The target is a cyclic nucleotide-binding domain-containing protein from Chryseobacterium: MVINEDILYSVGASIKTYAPSEVIFNEGDSPNYYYQIISGEVKLNNYNDEGKEVSEVLLKDGQSIGEASLFINKPYPHNAVVTKKSEIIRLPRKMFLDLLKYVLI

The starting design is an antibody Fv: VH: EVQLVESGGGLVQPGGSLRLSCAASGFNLDYDHIHWVRQAPGKGLEWVAYIFVVVSFTSYADSVKGRFTISADTSKNTAYLQMNSLRAEDTAVYYCARTHDYEDGSVAMAYWGQGTLVTVSS VL: DIQMTQSPSSLSASVGDRVTITCRASQSIRNLLAWYQQKPGKAPKLLIYSASTLQSGVPSRFSGSRSGTDFTLTISSLQPEDFATYYCQQYISTLWTFGQGTKVEIK

Predicted complex (target, then binder):
Amino acid sequence: MVINEDILYSVGASIKTYAPSEVIFNEGDSPNYYYQIISGEVKLNNYNDEGKEVSEVLLKDGQSIGEASLFINKPYPHNAVVTKKSEIIRLPRKMFLDLLKYVLI
Amino acid sequence: EVQLVESGGGLVQPGGSLRLSCAASGFNLDYDHIHWVRQAPGKGLEWVAYIFVVVSFTSYADSVKGRFTISADTSKNTAYLQMNSLRAEDTAVYYCARTHDYEDGSVAMAYWGQGTLVTVSS
Amino acid sequence: DIQMTQSPSSLSASVGDRVTITCRASQSIRNLLAWYQQKPGKAPKLLIYSASTLQSGVPSRFSGSRSGTDFTLTISSLQPEDFATYYCQQYISTLWTFGQGTKVEIK
């Protein structure tokens, strides 16, 4: 799901620049924000009990990050880690859910 | 056609209150972004307050926070600015403004009313 | 808060002149910048949004550009109806900051 950037800003979203290897959220964190990649690349992964990476999904410009956890209000099932300089917008969960009423009309 | 008409301005003493109205036509206020922007005599534009009606999101300039309240009555297609504890520095022409739909260059203030004068003086 | 600084504060020009007005943001606003024209006793009028997109009905002699946090409004050949005050405005935040204005006067 992709929401127009201008609409996100108009309800208090903020943008942050992430350096490579910065973490957006960790597996197990509460889903407090909607995240959308304006530019860049983000990896979703997990580590097993031995510290090895066991899954990896790449997300790019215009994709949302971890939004499924927002709908069910469950902890994130994976880490979100930036792989190259990225600009990522975020919006508090409550406002994101409120916006869906407007976007779907 | 999109139109915005402000009303409710006038002369008021310091510490007094006024309610400004912004009557909208040619669009449904429910799904829009409404601003109040003021201009003191001989001065530039100063943004005052904003509402995105459908999600009830509001924001205020620091200079008016706690004193002014923006609201909307969707049954009357009208936005309001309730101004309390008025001060001399609130003297200005007050405009209401509406943004585009996001598809047409959204959130820039594309439509403006003609303004209503508020004078705060003893 | 994001501050928008315009220069010059005023300028004098003749019909036919090329006029350039600059607006600088105190931090990145991406391309979320608008330009407005205001004549005495009138409401502001949107000229340009998204830094360089011309509003419908605005003459093509108006143009906007961006270099980093510096934004420029250009009038390629000034007309009598262009003598007015011009404002830039950021809309990346919900504090909607205007520049202080640039008055363009007849020489």
């Amino acid at each position: 799901m992709v929401i127009n950037e201008d609409i996100l800003y108009s309800v208090g979203a903020s943008i942050k620049t992430y350096a490579p290897s910065e973490v957006i959220f960790n597996e197990g964190d509460s889903p407090n924000y909607y995240y959308q990649i304006i530019s860049g690349e983000v990896k979703l992964n997990n580590y097993n009990d031995e510290g090895k990476e066991v899954s990896e999904v790449l997300l790019k410009d215009g994709q949302s990050i971890g939004e499924a956890s927002l709908f069910i209000n469950k902890p994130y099932p994976h880490n979100a880690v930036v792989t190259k300089k990225s600009e990522i917008i975020r919006l508090p969960r409550k406002m994101f859910l409120d916006l869906l009423k407007y976007v779907l009309i | 056609e999109v139109q915005l008409v402000e009303s409710g301005g006038g002369l008021v003493q310091p510490g007094g209150s006024l309610r400004l109205s912004c009557a909208a036509s040619g669009f449904n206020l429910d799904y829009d972004h409404i601003h109040w922007v003021r201009q003191a005599p001989g001065k530039g534009l100063e943004w005052v307050a904003y509402i995105f009606v459908v999600v009830s999101f509001t924001s205020y300039a620091d200079s008016v926070k706690g004193r002014f309240t923006i609201s909307a009555d969707t049954s009357k297609n009208t936005a309001y600015l309730q101004m309390n504890s008025l001060r001399a520095e609130d003297t200005a022409v007050y405009y209401c403004a509406r943004t585009h739909d996001y598809e047409d260059g959204s959130v820039a203030m594309a439509y403006w009313g003609q303004g209503t004068l508020v004078t705060v003086s003893s | 808060d994001i501050q928008m600084t315009q220069s010059p504060s005023s300028l004098s020009a003749s019909v036919g002149d090329r006029v350039t007005i600059t607006c600088r943001a105190s931090q990145s606003i991406r391309n979320l910048l608008a330009w407005y024209q205001q004549k005495p006793g009138k409401a502001p009028k949107l000229l340009i949004y998204s830094a360089s997109t011309l509003q419908s009905g605005v003459p093509s002699r108006f143009s906007g550009s961006r270099s980093g946090t510096d934004f420029t409004l250009t009038i390629s050949s000034l007309q009598p109806e262009d003598f007015a005050t011009y404002y830039c405005q950021q809309y990346i935040s919900t504090l909607w900051t205007f520049g202080q204005g640039t008055k363009v006067e007849i020489k």

Numbering is sequential along each chain. Binder residues carry VH or VL, and unprefixed residues belong to the target. The site is mostly helical. CDR-H2 covers a largely nonpolar patch around V11 and M95, CDR-H3 lies against D6 and I7, and VL contacts Y9 and S10 and pairs with the acidic E5 and E87. All structures and effects described here are computational predictions, assessed at the interface, and none is measured.

The mutation VH F57->E is predicted to be strongly deleterious. The original ring lies across V11, G12 and M95, and the mutant cannot be placed reliably on the target. A carboxylate is probably costly to bury against this nonpolar surface.

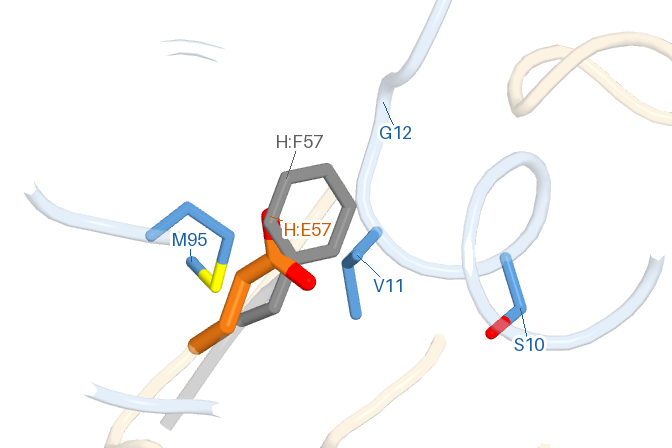
VH F57->E is laid onto the earlier pose near V11, G12 and M95, with the old side chain gray, the new one orange and target residues blue. These views use one predicted model apiece and draw its polar contacts as dashes; the discussion ignores those that don't recur across predictions.

VH Y31->P/F57->L is predicted to bind worse than the start. VH P31 gains packing against target Y102, but VH L57 holds only V11, losing G12 and M95, and packing around S10 is rearranged. Leucine may be too small for the patch, although the proline could also contribute.

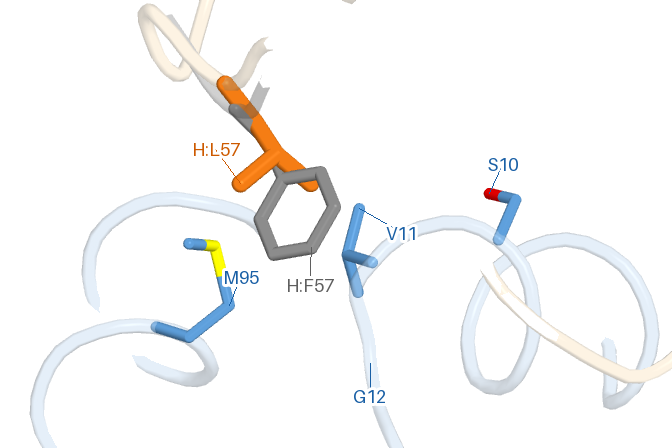
VH F57->L is shown beside S10, V11, G12 and M95.

Predicted affinity is much lower for VL Y91->L/T94->I. In the starting design, VL Y91 only grazes D6 and Y9, while VL T94 rests against S10. The mutant has no dependable pose, so contacts cannot show which mutation is responsible.

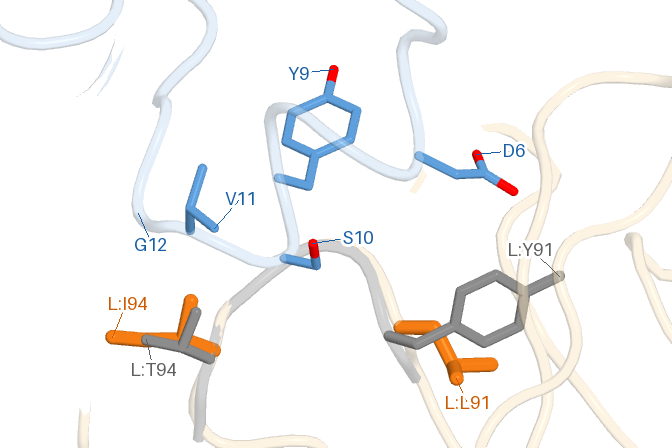
VL Y91->L/T94->I is overlaid on the earlier pose near D6, Y9 and S10.

VH G105->K is predicted to improve binding, and this mutant becomes the working design. The glycine has no stable target contact, whereas the lysine's backbone hydrogen-bonds to N4. The positive side chain may also suit the acidic neighborhood of E5 and D6, though no salt bridge appears.

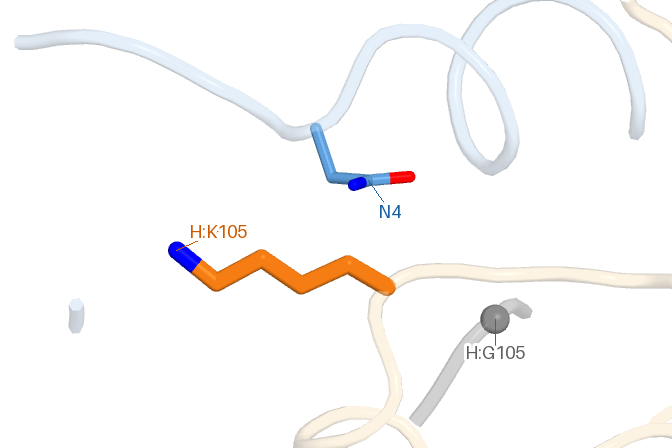
VH G105->K is shown near N4, with the old binder laid onto the new pose.

VH V55->M/V107->T is predicted to be beneficial, and both mutations are carried forward. VH M55 keeps the valine's contacts with M95, D98 and L99 and extends to V11 and V103. VH T107 preserves the packing and backbone hydrogen bond at D6. The long, flexible methionine plausibly fills the nonpolar patch better, but its effect is not isolated.

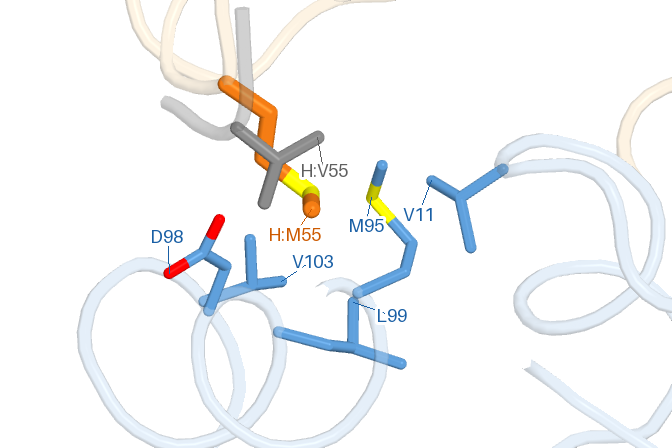
VH V55->M is shown among V11, M95, D98, L99 and V103.

With VH F52->T, the mutant is predicted to bind far worse than the working design. The phenylalanine sits against V11 and V103, while threonine merely brushes S10 and V11. VH M55 also loses V103, suggesting that the ring supports the surrounding hydrophobic cluster.

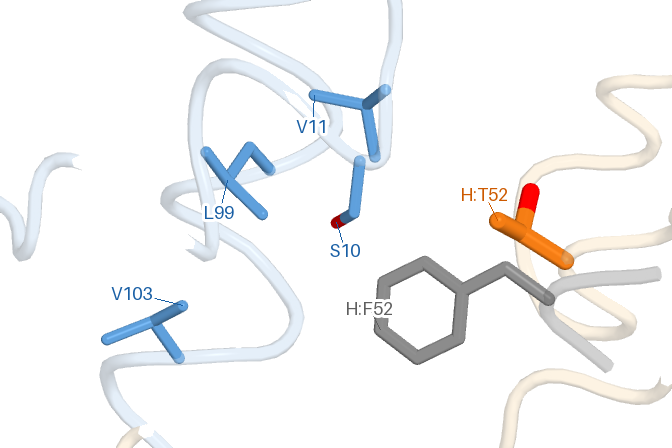
VH F52->T is shown with S10, V11, L99 and V103.

VH Y50->R is predicted to impair binding. Arginine retains the tyrosine's hydrogen bond to the S10 backbone, but VH F52 and VH M55 lose V103, and VL T94 loses S10. The aromatic ring may help position its neighbors in a way that a flexible, charged side chain does not.

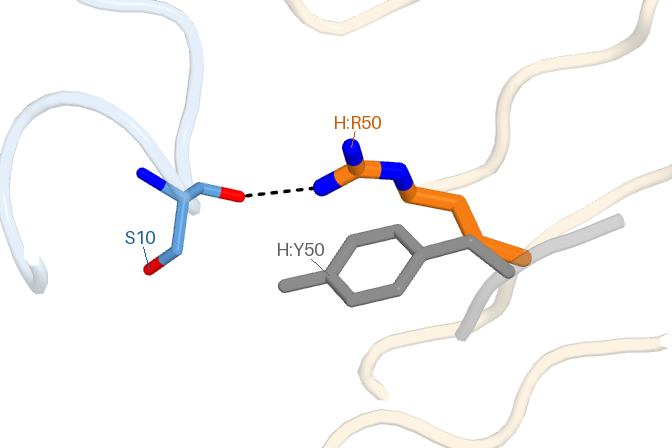
VH Y50->R is shown next to S10.

The VH E103->Y/VL L32->V mutant is less likely to bind, by the model. Neither residue at VH position 103 contacts the target steadily. The shorter VL V32 keeps Y9 but no longer reaches D6, a loss whose effect cannot be separated from that of the VH mutation.

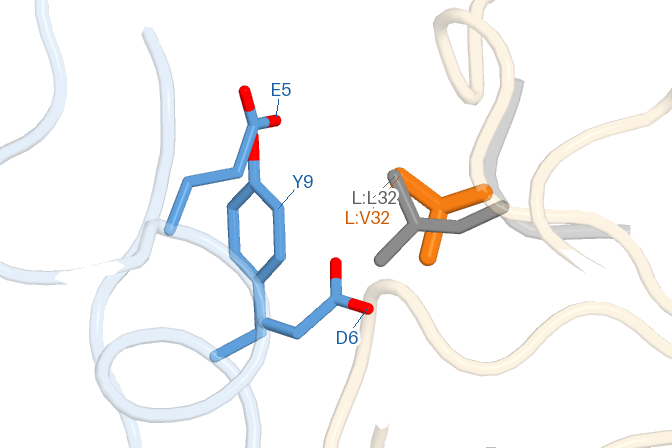
VL L32->V is shown with E5, D6 and Y9.

VH T107->D/VL R30->H is predicted to impair binding severely. In the working design, VH T107 lies against D6, and VL R30 forms salt bridges with E5 and E87 while contacting I15 and I38. The mutant's placement is uncertain, but adding an acid and removing a firm positive charge probably both conflict with this acidic surface.

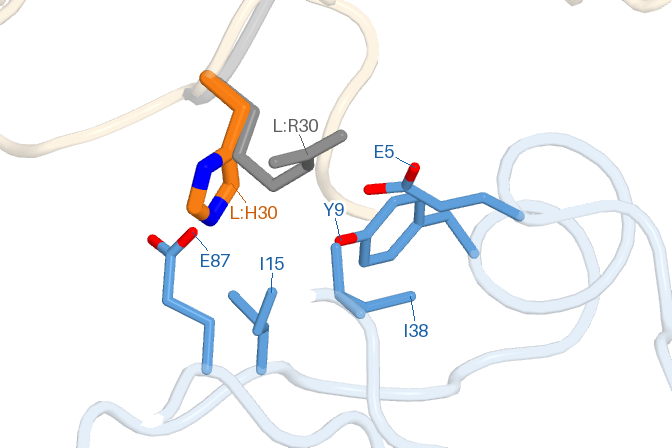
VL R30->H is laid onto the earlier pose near E5, I15, I38 and E87.

For VH Y31->W, predicted affinity is lower. Tryptophan packs against target Y102, which the tyrosine only skims. VH V54 and VH M55 also gain that residue, while VH F52 and VH M55 lose V103. Contact with target Y102 appears to be a poor substitute for contact with V103.

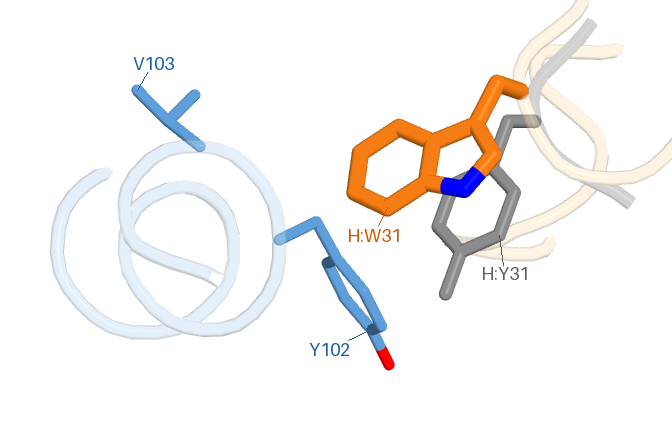
VH Y31->W is shown beside target Y102 and V103.

VH T99->S/VH Y102->T/VL L32->V is predicted to be deleterious. Neither VH position has a stable target contact before or after, and VL V32 again gives up D6. CDR-H2 loses its packing on V103, so the CDR-H3 mutations may act indirectly through loop shape.

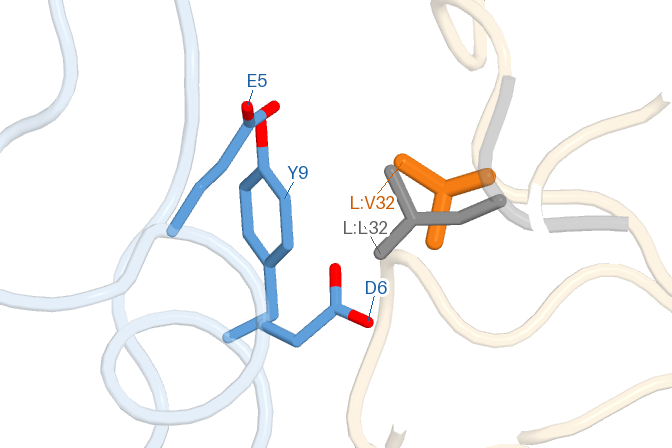
VL L32->V is shown near E5, D6 and Y9.

The VH M55->Y/VH T107->P/VL T94->S mutant is far less likely to bind, by the model. It replaces residues that contact the nonpolar patch, D6 and S10, respectively, and yields no reliable pose. Tyrosine may be too bulky for the methionine's space, and proline may distort the backbone beside D6.

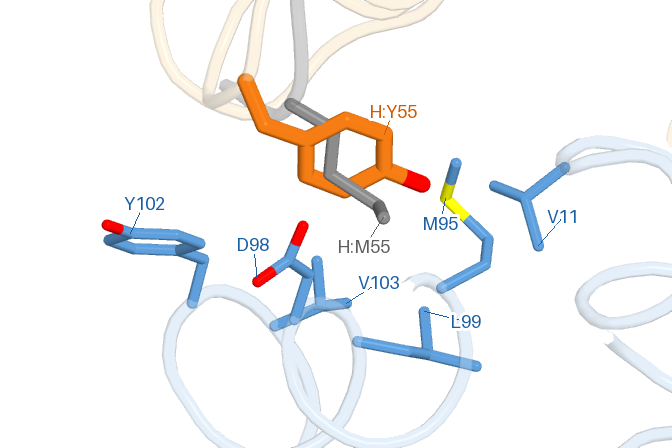
VH M55->Y is overlaid on the earlier pose among V11, M95, L99 and V103.

VH H33->P/VH T99->S/VL L32->V is predicted to bind better and becomes the working design. VH P33 loses the histidine's marginal contact with I7 and S10, VH S99 makes no steady contact, and VL V32 retains only Y9. Elsewhere, VH V54 gains target Y102, VH F57 gains G12, and VH T107 gains I7 but loses its hydrogen bond to D6. The same serine and valine are predicted to be deleterious alongside VH Y102->T, so the difference probably lies in adding the proline, keeping VH Y102, or both.

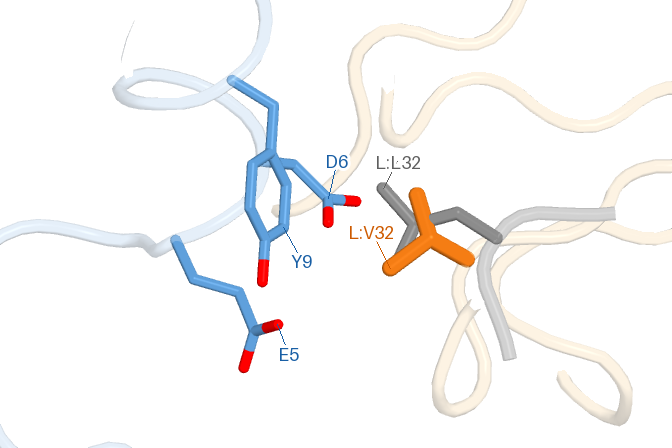
VL L32->V is drawn with E5, D6 and Y9.

Predicted affinity is much lower with VH K105->L. In this background, the lysine only lightly touches N4 and D6, and leucine has no stable contact. So small a change in contacts does not explain the result. A favorable charge near the acidic residues would fit the preference for lysine over both glycine and leucine.

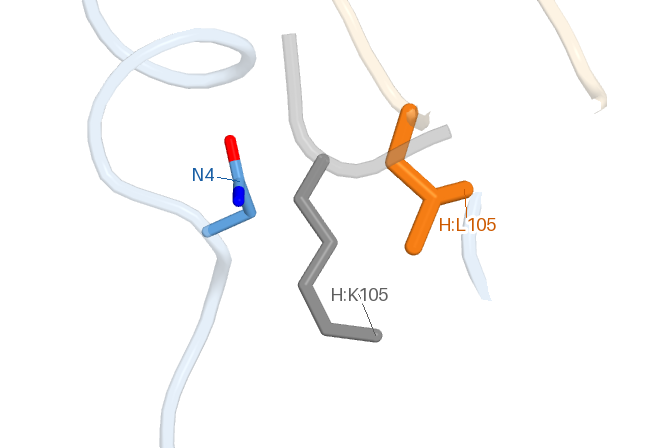
VH K105->L is shown near N4.

VL R30->Y is predicted to be strongly deleterious. Tyrosine lies against I15 and E87, but the salt bridges to E5 and E87 and the contact with I38 disappear, and CDR-H2 loses V103. Aromatic packing apparently cannot replace charge pairing here.

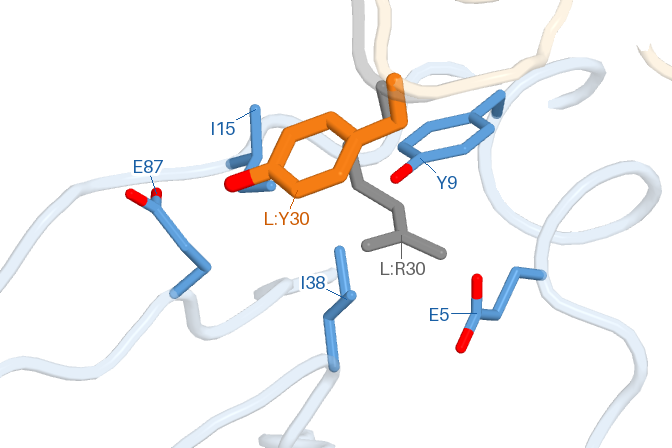
VL R30->Y is shown among E5, I15, I38 and E87.

The VH M55->V/VL V32->Y mutant is predicted to bind much worse. VL Y32 keeps Y9 and adds packing and hydrogen bonds with E5 and D6, while VH V55 falls short of V11 and V103. The new polar contacts may fail to offset the lost hydrophobic packing, or the tyrosine may carry a cost of its own.

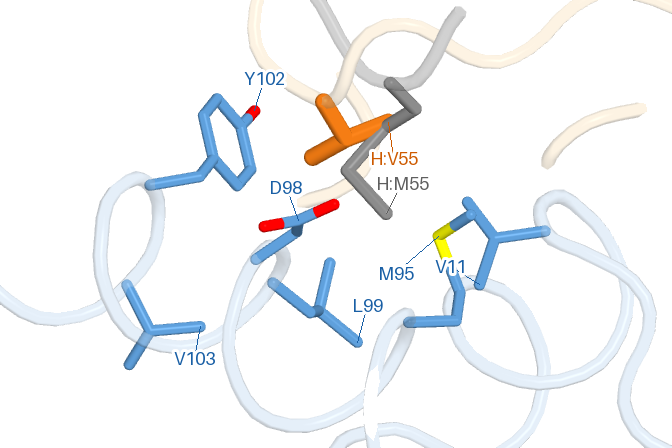
VH M55->V is shown with V11, M95, D98, L99 and V103.

VH M55->F/F57->V/K105->L is predicted to impair binding greatly, and no trustworthy pose emerges. The mutations alter both side chains that share V11 and M95, and remove the charge near N4 and D6. VH K105->L alone already gives a large predicted loss, so little can be concluded about the other two.

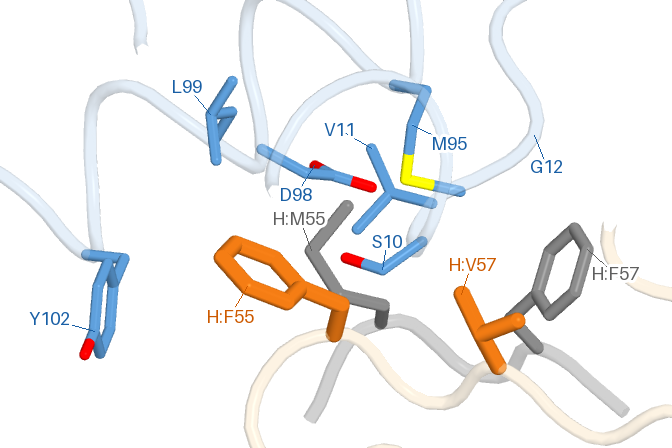
VH M55->F/F57->V is shown near V11, G12, M95 and L99.

For VH S106->H/VH T107->R/VL V32->N, predicted affinity is far lower. VH R107 forms a salt bridge with D6 and reaches Y9, but gives up the threonine's contacts with I7 and S10. VL N32 scarcely meets Y9, VH position 106 remains without steady contact, and VH M55 loses M95 and V103. The added charge pair seems not to repay the disrupted packing.

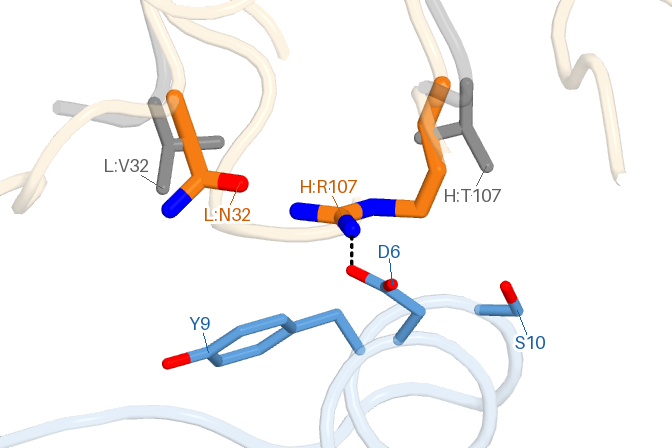
VH T107->R/VL V32->N is shown with D6, Y9 and S10, with the old binder laid onto the new pose.

The best design carries VH H33->P/V55->M/T99->S/G105->K/V107->T and VL L32->V. Its interface is modelled with confidence, and it is predicted to bind far better than the start: VH: EVQLVESGGGLVQPGGSLRLSCAASGFNLDYDPIHWVRQAPGKGLEWVAYIFVVMSFTSYADSVKGRFTISADTSKNTAYLQMNSLRAEDTAVYYCARSHDYEDKSTAMAYWGQGTLVTVSS VL: DIQMTQSPSSLSASVGDRVTITCRASQSIRNVLAWYQQKPGKAPKLLIYSASTLQSGVPSRFSGSRSGTDFTLTISSLQPEDFATYYCQQYISTLWTFGQGTKVEIK

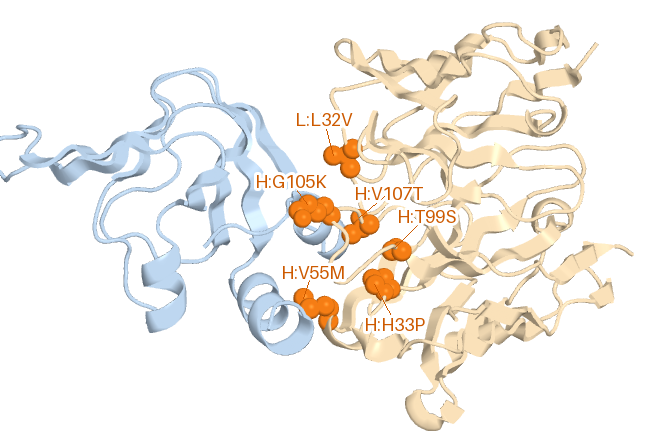
The final complex is shown with the target pale blue, the binder pale orange and the side chains that differ from the start as orange spheres.

The predictions favor a binder that combines close hydrophobic packing with well-placed positive charge. The patch formed by V11, M95, L99 and V103 is best covered by aromatic rings at VH positions 52 and 57 and a flexible methionine at VH 55. The acidic side favors arginine at VL 30, paired with E5 and E87, and lysine at VH 105, near N4 and D6. Between these regions, the preferred design has VH Y50 hydrogen-bonded to the S10 backbone, a compact VH T107 against D6, I7 and S10, and the aliphatic VL V32 and VL I92 against Y9.

The predictions disfavor shrinking the CDR-H2 aromatics, replacing them with charged residues, or removing either positive charge. Extra hydrogen bonds, a new salt bridge or more contact with target Y102 bring no net predicted gain in mutants that also lose packing on V103.